Interviewer: This site on the endoribonuclease YbeY from Synechococcales mixes aromatic side chains, charged groups and an open strand edge, so a binder faces oily and polar chemistry side by side.

The target is: MIELDLAFDPAPDAVVDATDGDLLRARLRNPEDWITDLSDWLQTMRQLAPPACPDSVGKASMFSLGLQLTDDATIAELNGNWRQKPEPTDVLSFAALEKAPPFSGDPCLELGDIIVSVPTARRQATEHGHALLWELRWLVSHGFLHLLGWDHPDEAQLAAMLRRQEQLLNNGGMVLGEGKRGVDGSQRSTAAS

The starting 63-residue minibinder is: MSFTLSNRARRALRRLMHVDDVSDDDFEVTAEVEDDPDSDTVIITLYVYYPGGSFSLTYRAYN

A model of the two together, with the target as the first chain:
């Protein structure tokens, strides 16, 4: 059994559309379903044979992670400050490199932070012809894999990463069929990586 | 310094100090950034200072 301490920053009111349905609004404002997804994904990656995560992740029982849902201006500022690309992007990931807490007595392994722009995700969902909630889960799962040390510098590694991402998104059931970006191996955008 | 990285420092401080909340006035954060020459990623070292001492946190940033 694992425990996840999720520091959740909900979407600003300005990026929540009056016509967004109840399930989407709940995801934009509350951490509970994100905690469920991230905990399930973490367990999945630890239990694969061979494990698809670092040894430290395989051995820990308590984890800490930040998820921020935000606007284009905020994510552009982060992208500019840290990657020297002052433009909006769909997702940024800050993977923690420590294998243990900086001080003893803290049982939690820090994974890092995932930041997603809701307005960018909304535009991409429209372009891809699927629900915003699907797009948000896709972006968060992509950032999550980066936190576990996955990267895609070439086509083979990208295909492997996308295959794992599809597995996470289909936890507890069938392939959703909405994962158009997950099956053809094409790069979605430079912002995702 | 970005709000997200201060939140990570705050997260660590909450556990270190056994409190539910840490005020922005209770710590200071500075950062160093280094491009990784072998990838399209950045290494960030965050230095956190608080009355009881200091520590660092290190990230790799993916876009």
């Amino acid at each position: 059994m694992i425990e996840l301490d999720l520091a959740f920053d909900p979407a600003p009111d300005a990026v929540v559309d009056a016509t967004d349905g109840d399930l989407l609004r709940a995801r934009l404002r509350n951490p509970e379903d994100w905690i469920t997804d991230l905990s399930d994904w973490l367990q999945t990656m630890r239990q694969l044979a061979p494990p698809a995560c670092p040894d430290s992740v395989g051995k820990a029982s308590m984890f800490s992670l930040g998820l921020q849902l935000t606007d284009d201006a905020t994510i552009a500022e982060l992208n500019g400050n840290w990657r020297q690309k002052p433009e909006p992007t769909d997702v940024l990931s800050f993977a923690a490199l420590e294998k243990a807490p900086p001080f003893s007595g803290d049982p939690c392994l820090e994974l890092g932070d995932i930041i997603v722009s809701v307005p960018t995700a909304r535009r991409q969902a429209t372009e891809h012809g699927h629900a915003l909630l699907w797009e948000l889960r896709w972006l968060v799962s992509h950032g999550f894999l980066h936190l576990l040390g996955w990267d895609h510098p070439d086509e083979a590694q990208l295909a492997a990463m996308l295959r794992r991402q599809e597995q996470l998104l289909n936890n507890g059931g069938m392939v959703l069929g909405e994962g158009k970006r997950g099956v053809d191996g094409s790069q979605r955008s430079t912002a995702a990586s | 310094m970005s709000f997200t990285l201060s939140n990570r420092a705050r997260r660590a401080l909450r556990r270190l100090m056994h409190v539910d909340d840490v005020s922005d006035d209770d710590f200071e954060v500075t950062a160093e950034v280094e491009d990784d020459p072998d990838s399209d990623t950045v290494i960030i070292t965050l230095y956190v200072y608080y009355p009881g001492g200091s520590f660092s946190l290190t990230y790799r940033a993916y876009n």

How do they meet?

Designer: Every structure and binding change here is a computer prediction, not a measurement. The binder's first helix lies across the target's sheet, while its third strand pairs with the backbone of target S93, A95 and L97.

Interviewer: Is binding enhanced by swapping the binder's T to V at position 4 and A to L at position 61?

Designer: Yes, predicted binding is enhanced, and this becomes the running best. On the helix, V4 gives up threonine's hydrogen bond to target Q68 and sits against target L78 and I115. On the third strand, L61 keeps alanine's contact with target F94 and also reaches W82 and L92. Better nonpolar burial is a plausible reason, though neither swap can take sole credit.

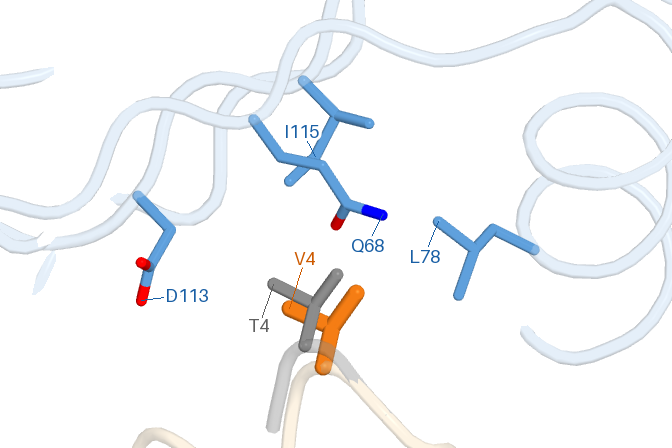
T to V at position 4 near target Q68, L78, D113 and I115, with the old side chain gray, the new one orange and target residues blue. Dashes in these pictures mark polar contacts in a single prediction; the text goes by what most predictions agree on, which may be fewer bonds.

Interviewer: For V to T at position 42 with Y to R at position 62, which way does binding move?

Designer: Downward: predicted binding deteriorates sharply. T42, on the binder's second strand, gains a hydrogen bond to the backbone of target W82. Binder R62 forms a salt bridge with target D151 but loses tyrosine's contact with target A95. The new polar links may not repay the lost packing.

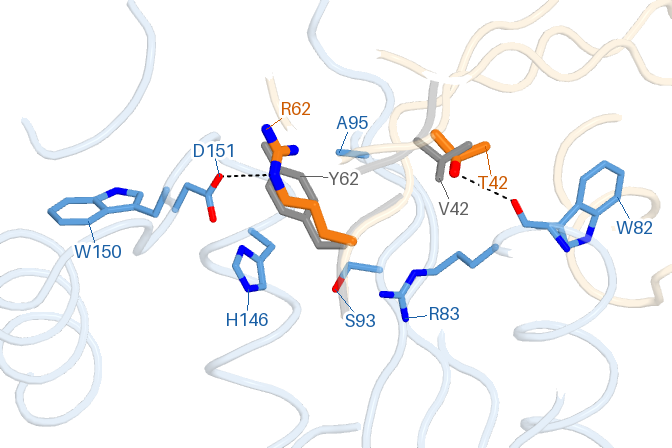
Y to R at position 62 and V to T at position 42, with target W82, R83, A95, H146 and D151.

Interviewer: Does F to K at position 3 compromise recognition of the target?

Designer: No, modelled recognition is unaffected. Neither side chain makes a lasting contact from this helix position, and the swap is not kept.

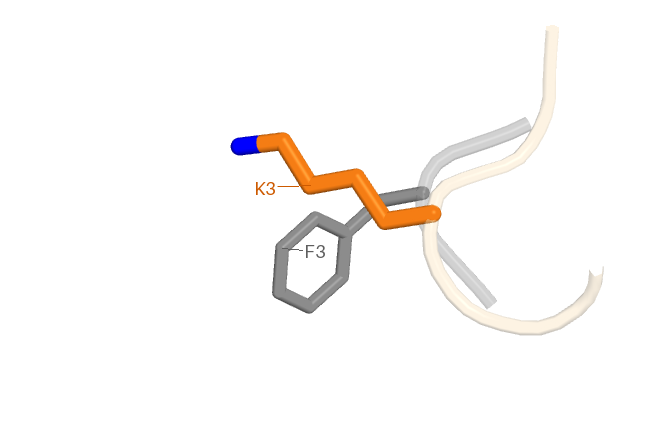
F to K at position 3, with no target residue close enough to draw.

Interviewer: Is the binder improved by V to G at position 33 and T to V at position 58?

Designer: It appears so in the prediction, and both carry forward. G33, on the first strand, nearly lets go of target W82, while V58 keeps threonine's backbone pairing and packing with target L97. Binder Y59 gains a hydrogen bond to target D113, but the contacts don't clearly explain the gain.

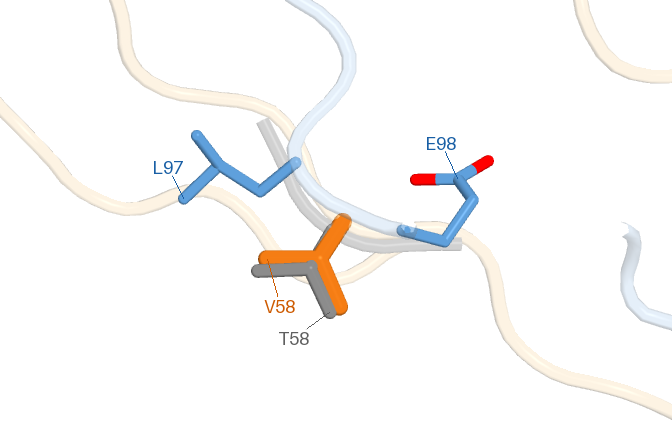
T to V at position 58, with target L97 and E98.

Interviewer: Consider L to F at position 5. Does it raise, lower or preserve binding?

Designer: It raises predicted binding and joins the running best. Both side chains reach from the helix to target W82 and F94, so a ring may simply fit those aromatic neighbours better than leucine does.

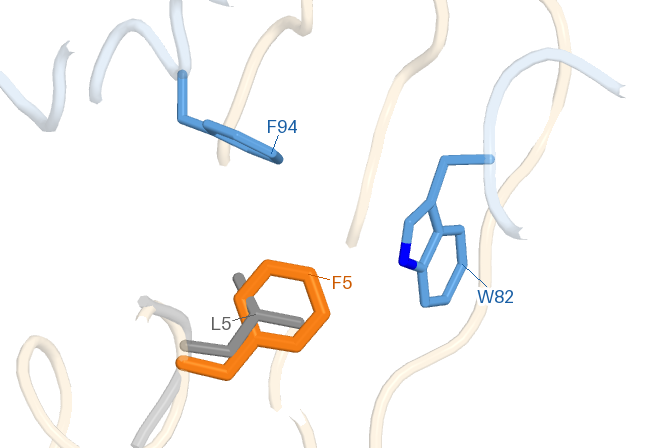
L to F at position 5, with target W82 and F94.

Interviewer: Does A to V at position 31 with R to L at position 60 do anything at all?

Designer: Yes, it weakens computed binding, so both are dropped. Binder position 31 still touches target W82, and position 60 still pairs with target A95 and rests on L97. These nearly unchanged strand contacts leave the loss unexplained.

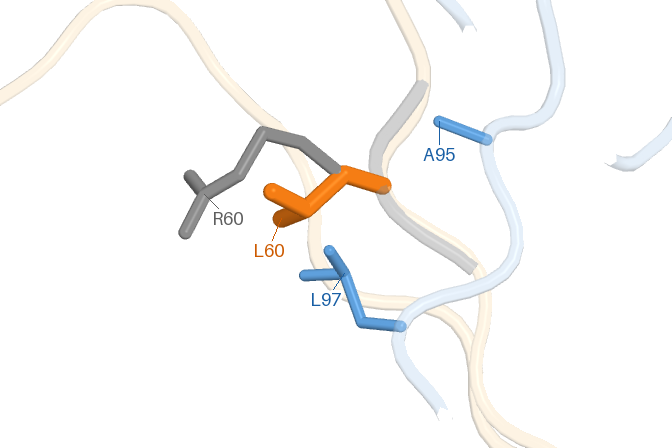
R to L at position 60, with target A95 and L97.

Interviewer: Is binding enhanced by R to Q at position 8 with Y to R at position 62?

Designer: No, predicted binding is essentially unaltered, and neither is kept. On the helix, Q8 trades a salt bridge with target E110 for a hydrogen bond to target D113. R62 again bridges to target D151, now also hydrogen-bonding to H146. Arginine at 62 therefore doesn't always bring a large loss.

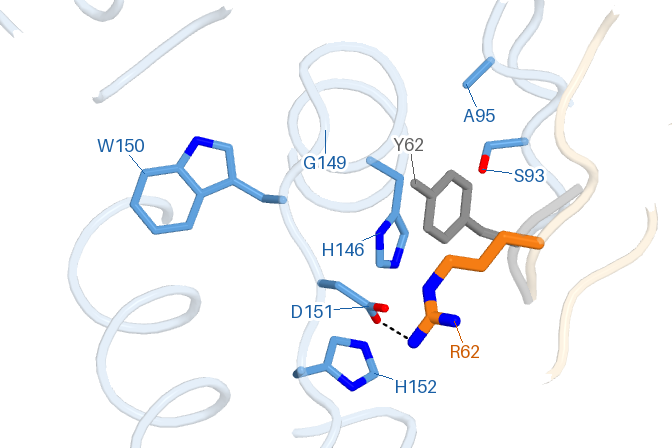
Y to R at position 62, with target S93, A95, H146 and D151.

Interviewer: For N to Q at position 63, what is the direction of any change?

Designer: No directional change is predicted. The longer amide at the binder's tip keeps the hydrogen bonds to target R83 and T89, loses one to V91 and gains a backbone link to H146. It looks like an even trade, and N63 stays.

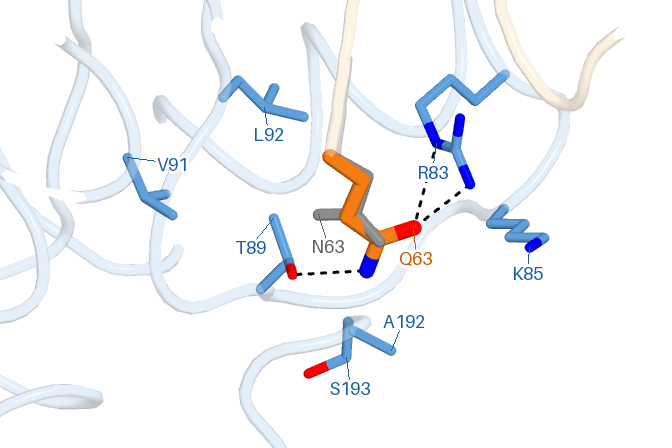
N to Q at position 63, with target R83, T89, V91 and L92.

Interviewer: Do F to N at position 5 and R to G at position 8 compromise recognition?

Designer: No, modelled recognition is unaffected, and the running best stands. Binder N5 keeps target F94 but loses W82, and G8 forfeits the salt bridge to target E110. New contacts between binder F3 and target N81 may compensate, or removing arginine may offset losing the ring.

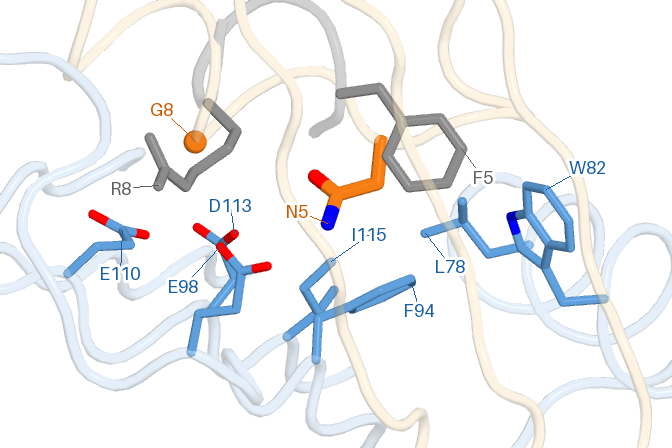
F to N at position 5 and R to G at position 8, with target W82, F94, E110 and D113.

Interviewer: Is the binder improved by F to K at position 3 with R to L at position 8?

Designer: It appears so: predicted binding improves, making this the running best. Where F3 now just touches target D9, K3 adds a salt bridge. L8 leaves target E110 to lie against G112 and D113, and binder R11 gains contacts with target A7 and S64. K3 alone is neutral in the earlier trial, which hints at leucine, but the background differs and that K3 has no salt bridge.

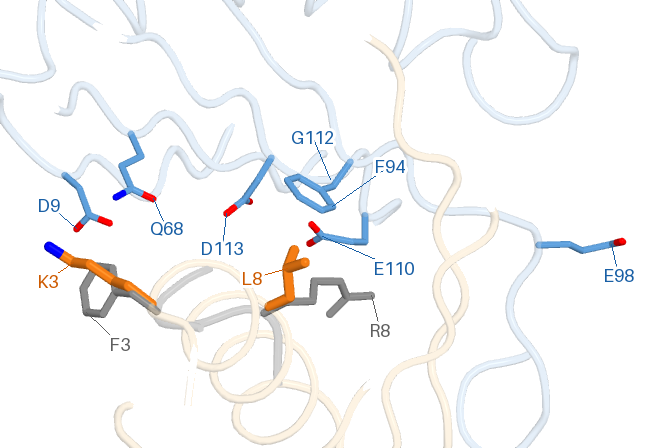
R to L at position 8 and F to K at position 3, with target D9, E110, G112 and D113.

Interviewer: Consider L to K at position 8 with L to W at position 57. Is binding raised, lowered or preserved?

Designer: Lowered, by the prediction, so neither stays. K8 restores the salt bridge to target E110 but abandons leucine's packing. On the third strand, position 57 shifts from target F103 to P102, and neighbouring binder V58 loses its backbone pairing with target L97. Either disturbance could be responsible.

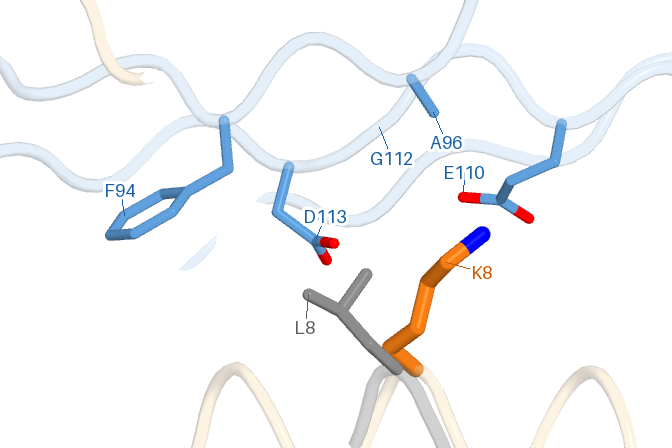
L to K at position 8, with target E110, G112 and D113.

Interviewer: Do R to V at position 15 and L to Y at position 61 do anything to binding?

Designer: Yes, they weaken it in the model and are set aside. On the helix, V15 touches target F103 but loses arginine's salt bridge to D106 and hydrogen bond to S64. Y61 gains a hydrogen bond to target N79, while binder N63 loses those to target T89 and V91. The polar links lost may outweigh those gained.

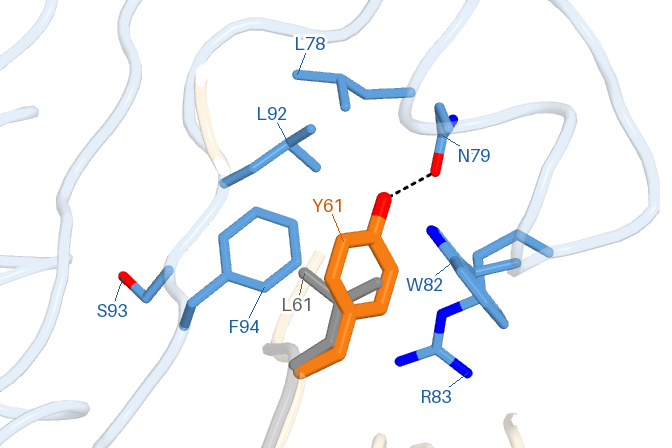
L to Y at position 61, with target N79, W82, R83, L92 and F94.

Interviewer: Is binding enhanced by S to N at position 2 and V to A at position 4?

Designer: No, predicted binding is diminished, and the running best stands. Loop position 2 only grazes target L78 either way. A4 keeps that same target leucine but loses valine's contacts with target F94, D113 and I115, suggesting that alanine is too small.

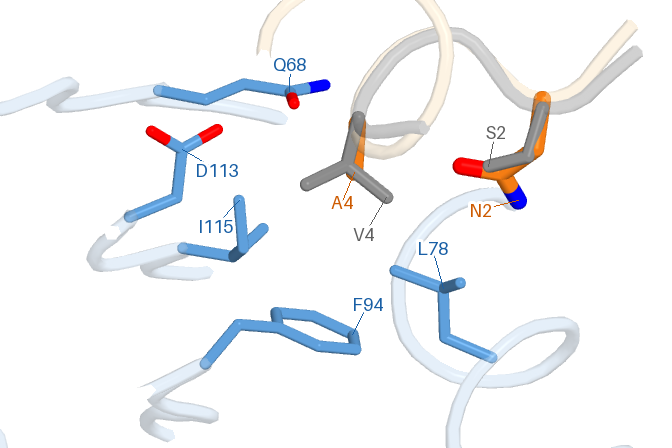
V to A at position 4 and S to N at position 2, with target L78, F94, D113 and I115.

Interviewer: For K to Y at position 3 with R to L at position 11, which way does binding go?

Designer: Downward: computed binding deteriorates greatly, and both are dropped. Y3 replaces the salt bridge to target D9 with a hydrogen bond. L11 still touches target A7 but loses arginine's salt bridges to E110 and D113 and hydrogen bonds to S64 and G112. Losing that network is the likelier cause, though it isn't isolated.

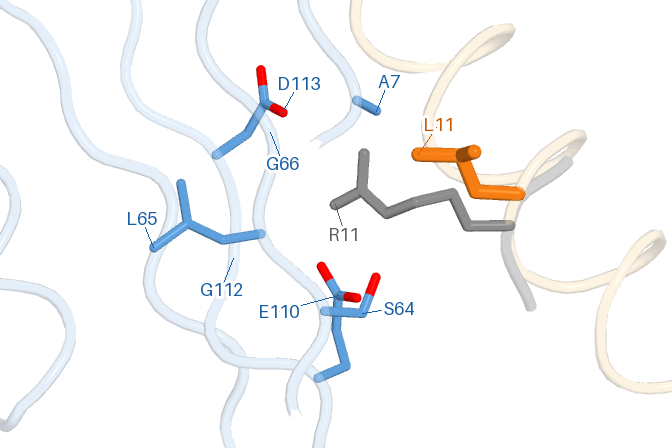
R to L at position 11, with target A7, S64, E110, G112 and D113.

Interviewer: Do F to Y at position 55 and L to K at position 61 compromise recognition?

Designer: Yes, predicted recognition is severely compromised, so neither carries forward. On the third strand, Y55 keeps target F103 and adds P102. K61 hydrogen-bonds to the backbone of target L78, but loses R83 and brings a charge beside the target's oily L92 and F94. Stripping water from that charge probably costs more than the bond returns.

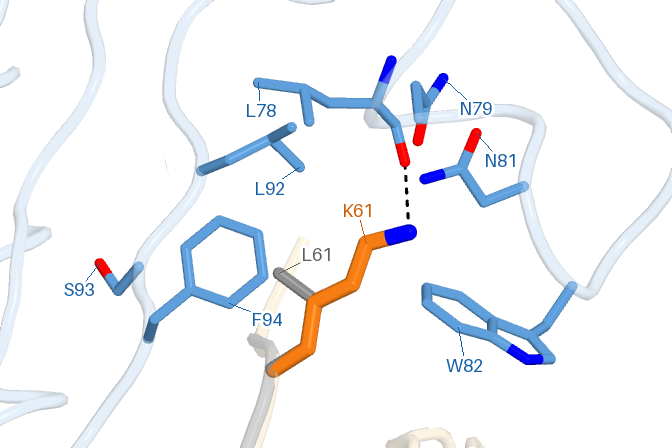
L to K at position 61, with target L78, W82, L92 and F94.

Interviewer: Is the binder improved by L to K at position 8 with I to V at position 44?

Designer: It appears not; predicted binding worsens. K8 forms a salt bridge with target D113 but loses G112, and binder R11 loses its hydrogen bond to that glycine, as in the other K8 trial. Lysine may unsettle the arginine. The smaller V44, on the second strand, still touches target W82 and F94, but could contribute too.

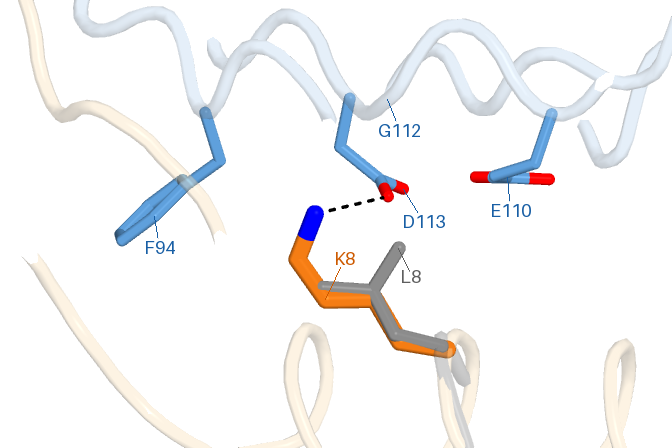
L to K at position 8, with target F94, E110, G112 and D113.

Interviewer: Which design is best overall?

Designer: The one carrying K3, V4, F5, L8, G33, V58 and L61, which is predicted to bind far better than the start.

Its sequence is: MSKVFSNLARRALRRLMHVDDVSDDDFEVTAEGEDDPDSDTVIITLYVYYPGGSFSLVYRLYN

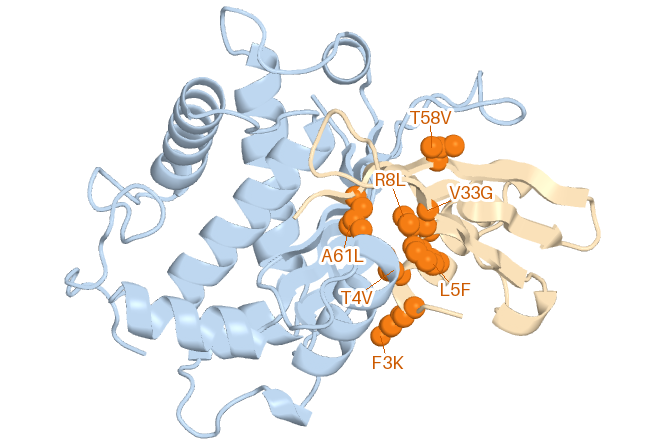
The whole final complex, with the target pale blue, the binder pale orange and side chains that differ from the start as orange spheres.

Interviewer: What does this target want from a binder?

Designer: The predictions favor nonpolar side chains around target L78, W82, L92 and F94: valine at binder position 4, leucine at 61, and phenylalanine over leucine at 5. They favor leucine at 8 despite the acids nearby, with positive charge at binder R11 for target E110 and D113, at R15 for target D106, and perhaps at K3 for target D9. The best design also keeps binder positions 58, 60 and 62 paired with the target's backbone.

Most swaps come in pairs, so individual preferences are inferences. Still, the predictions argue against shrinking binder position 4, putting lysine at 8 or 61, or replacing the arginines at 11 and 15 with nonpolar residues. A new salt bridge is no assurance of better predicted binding, especially where it displaces packing.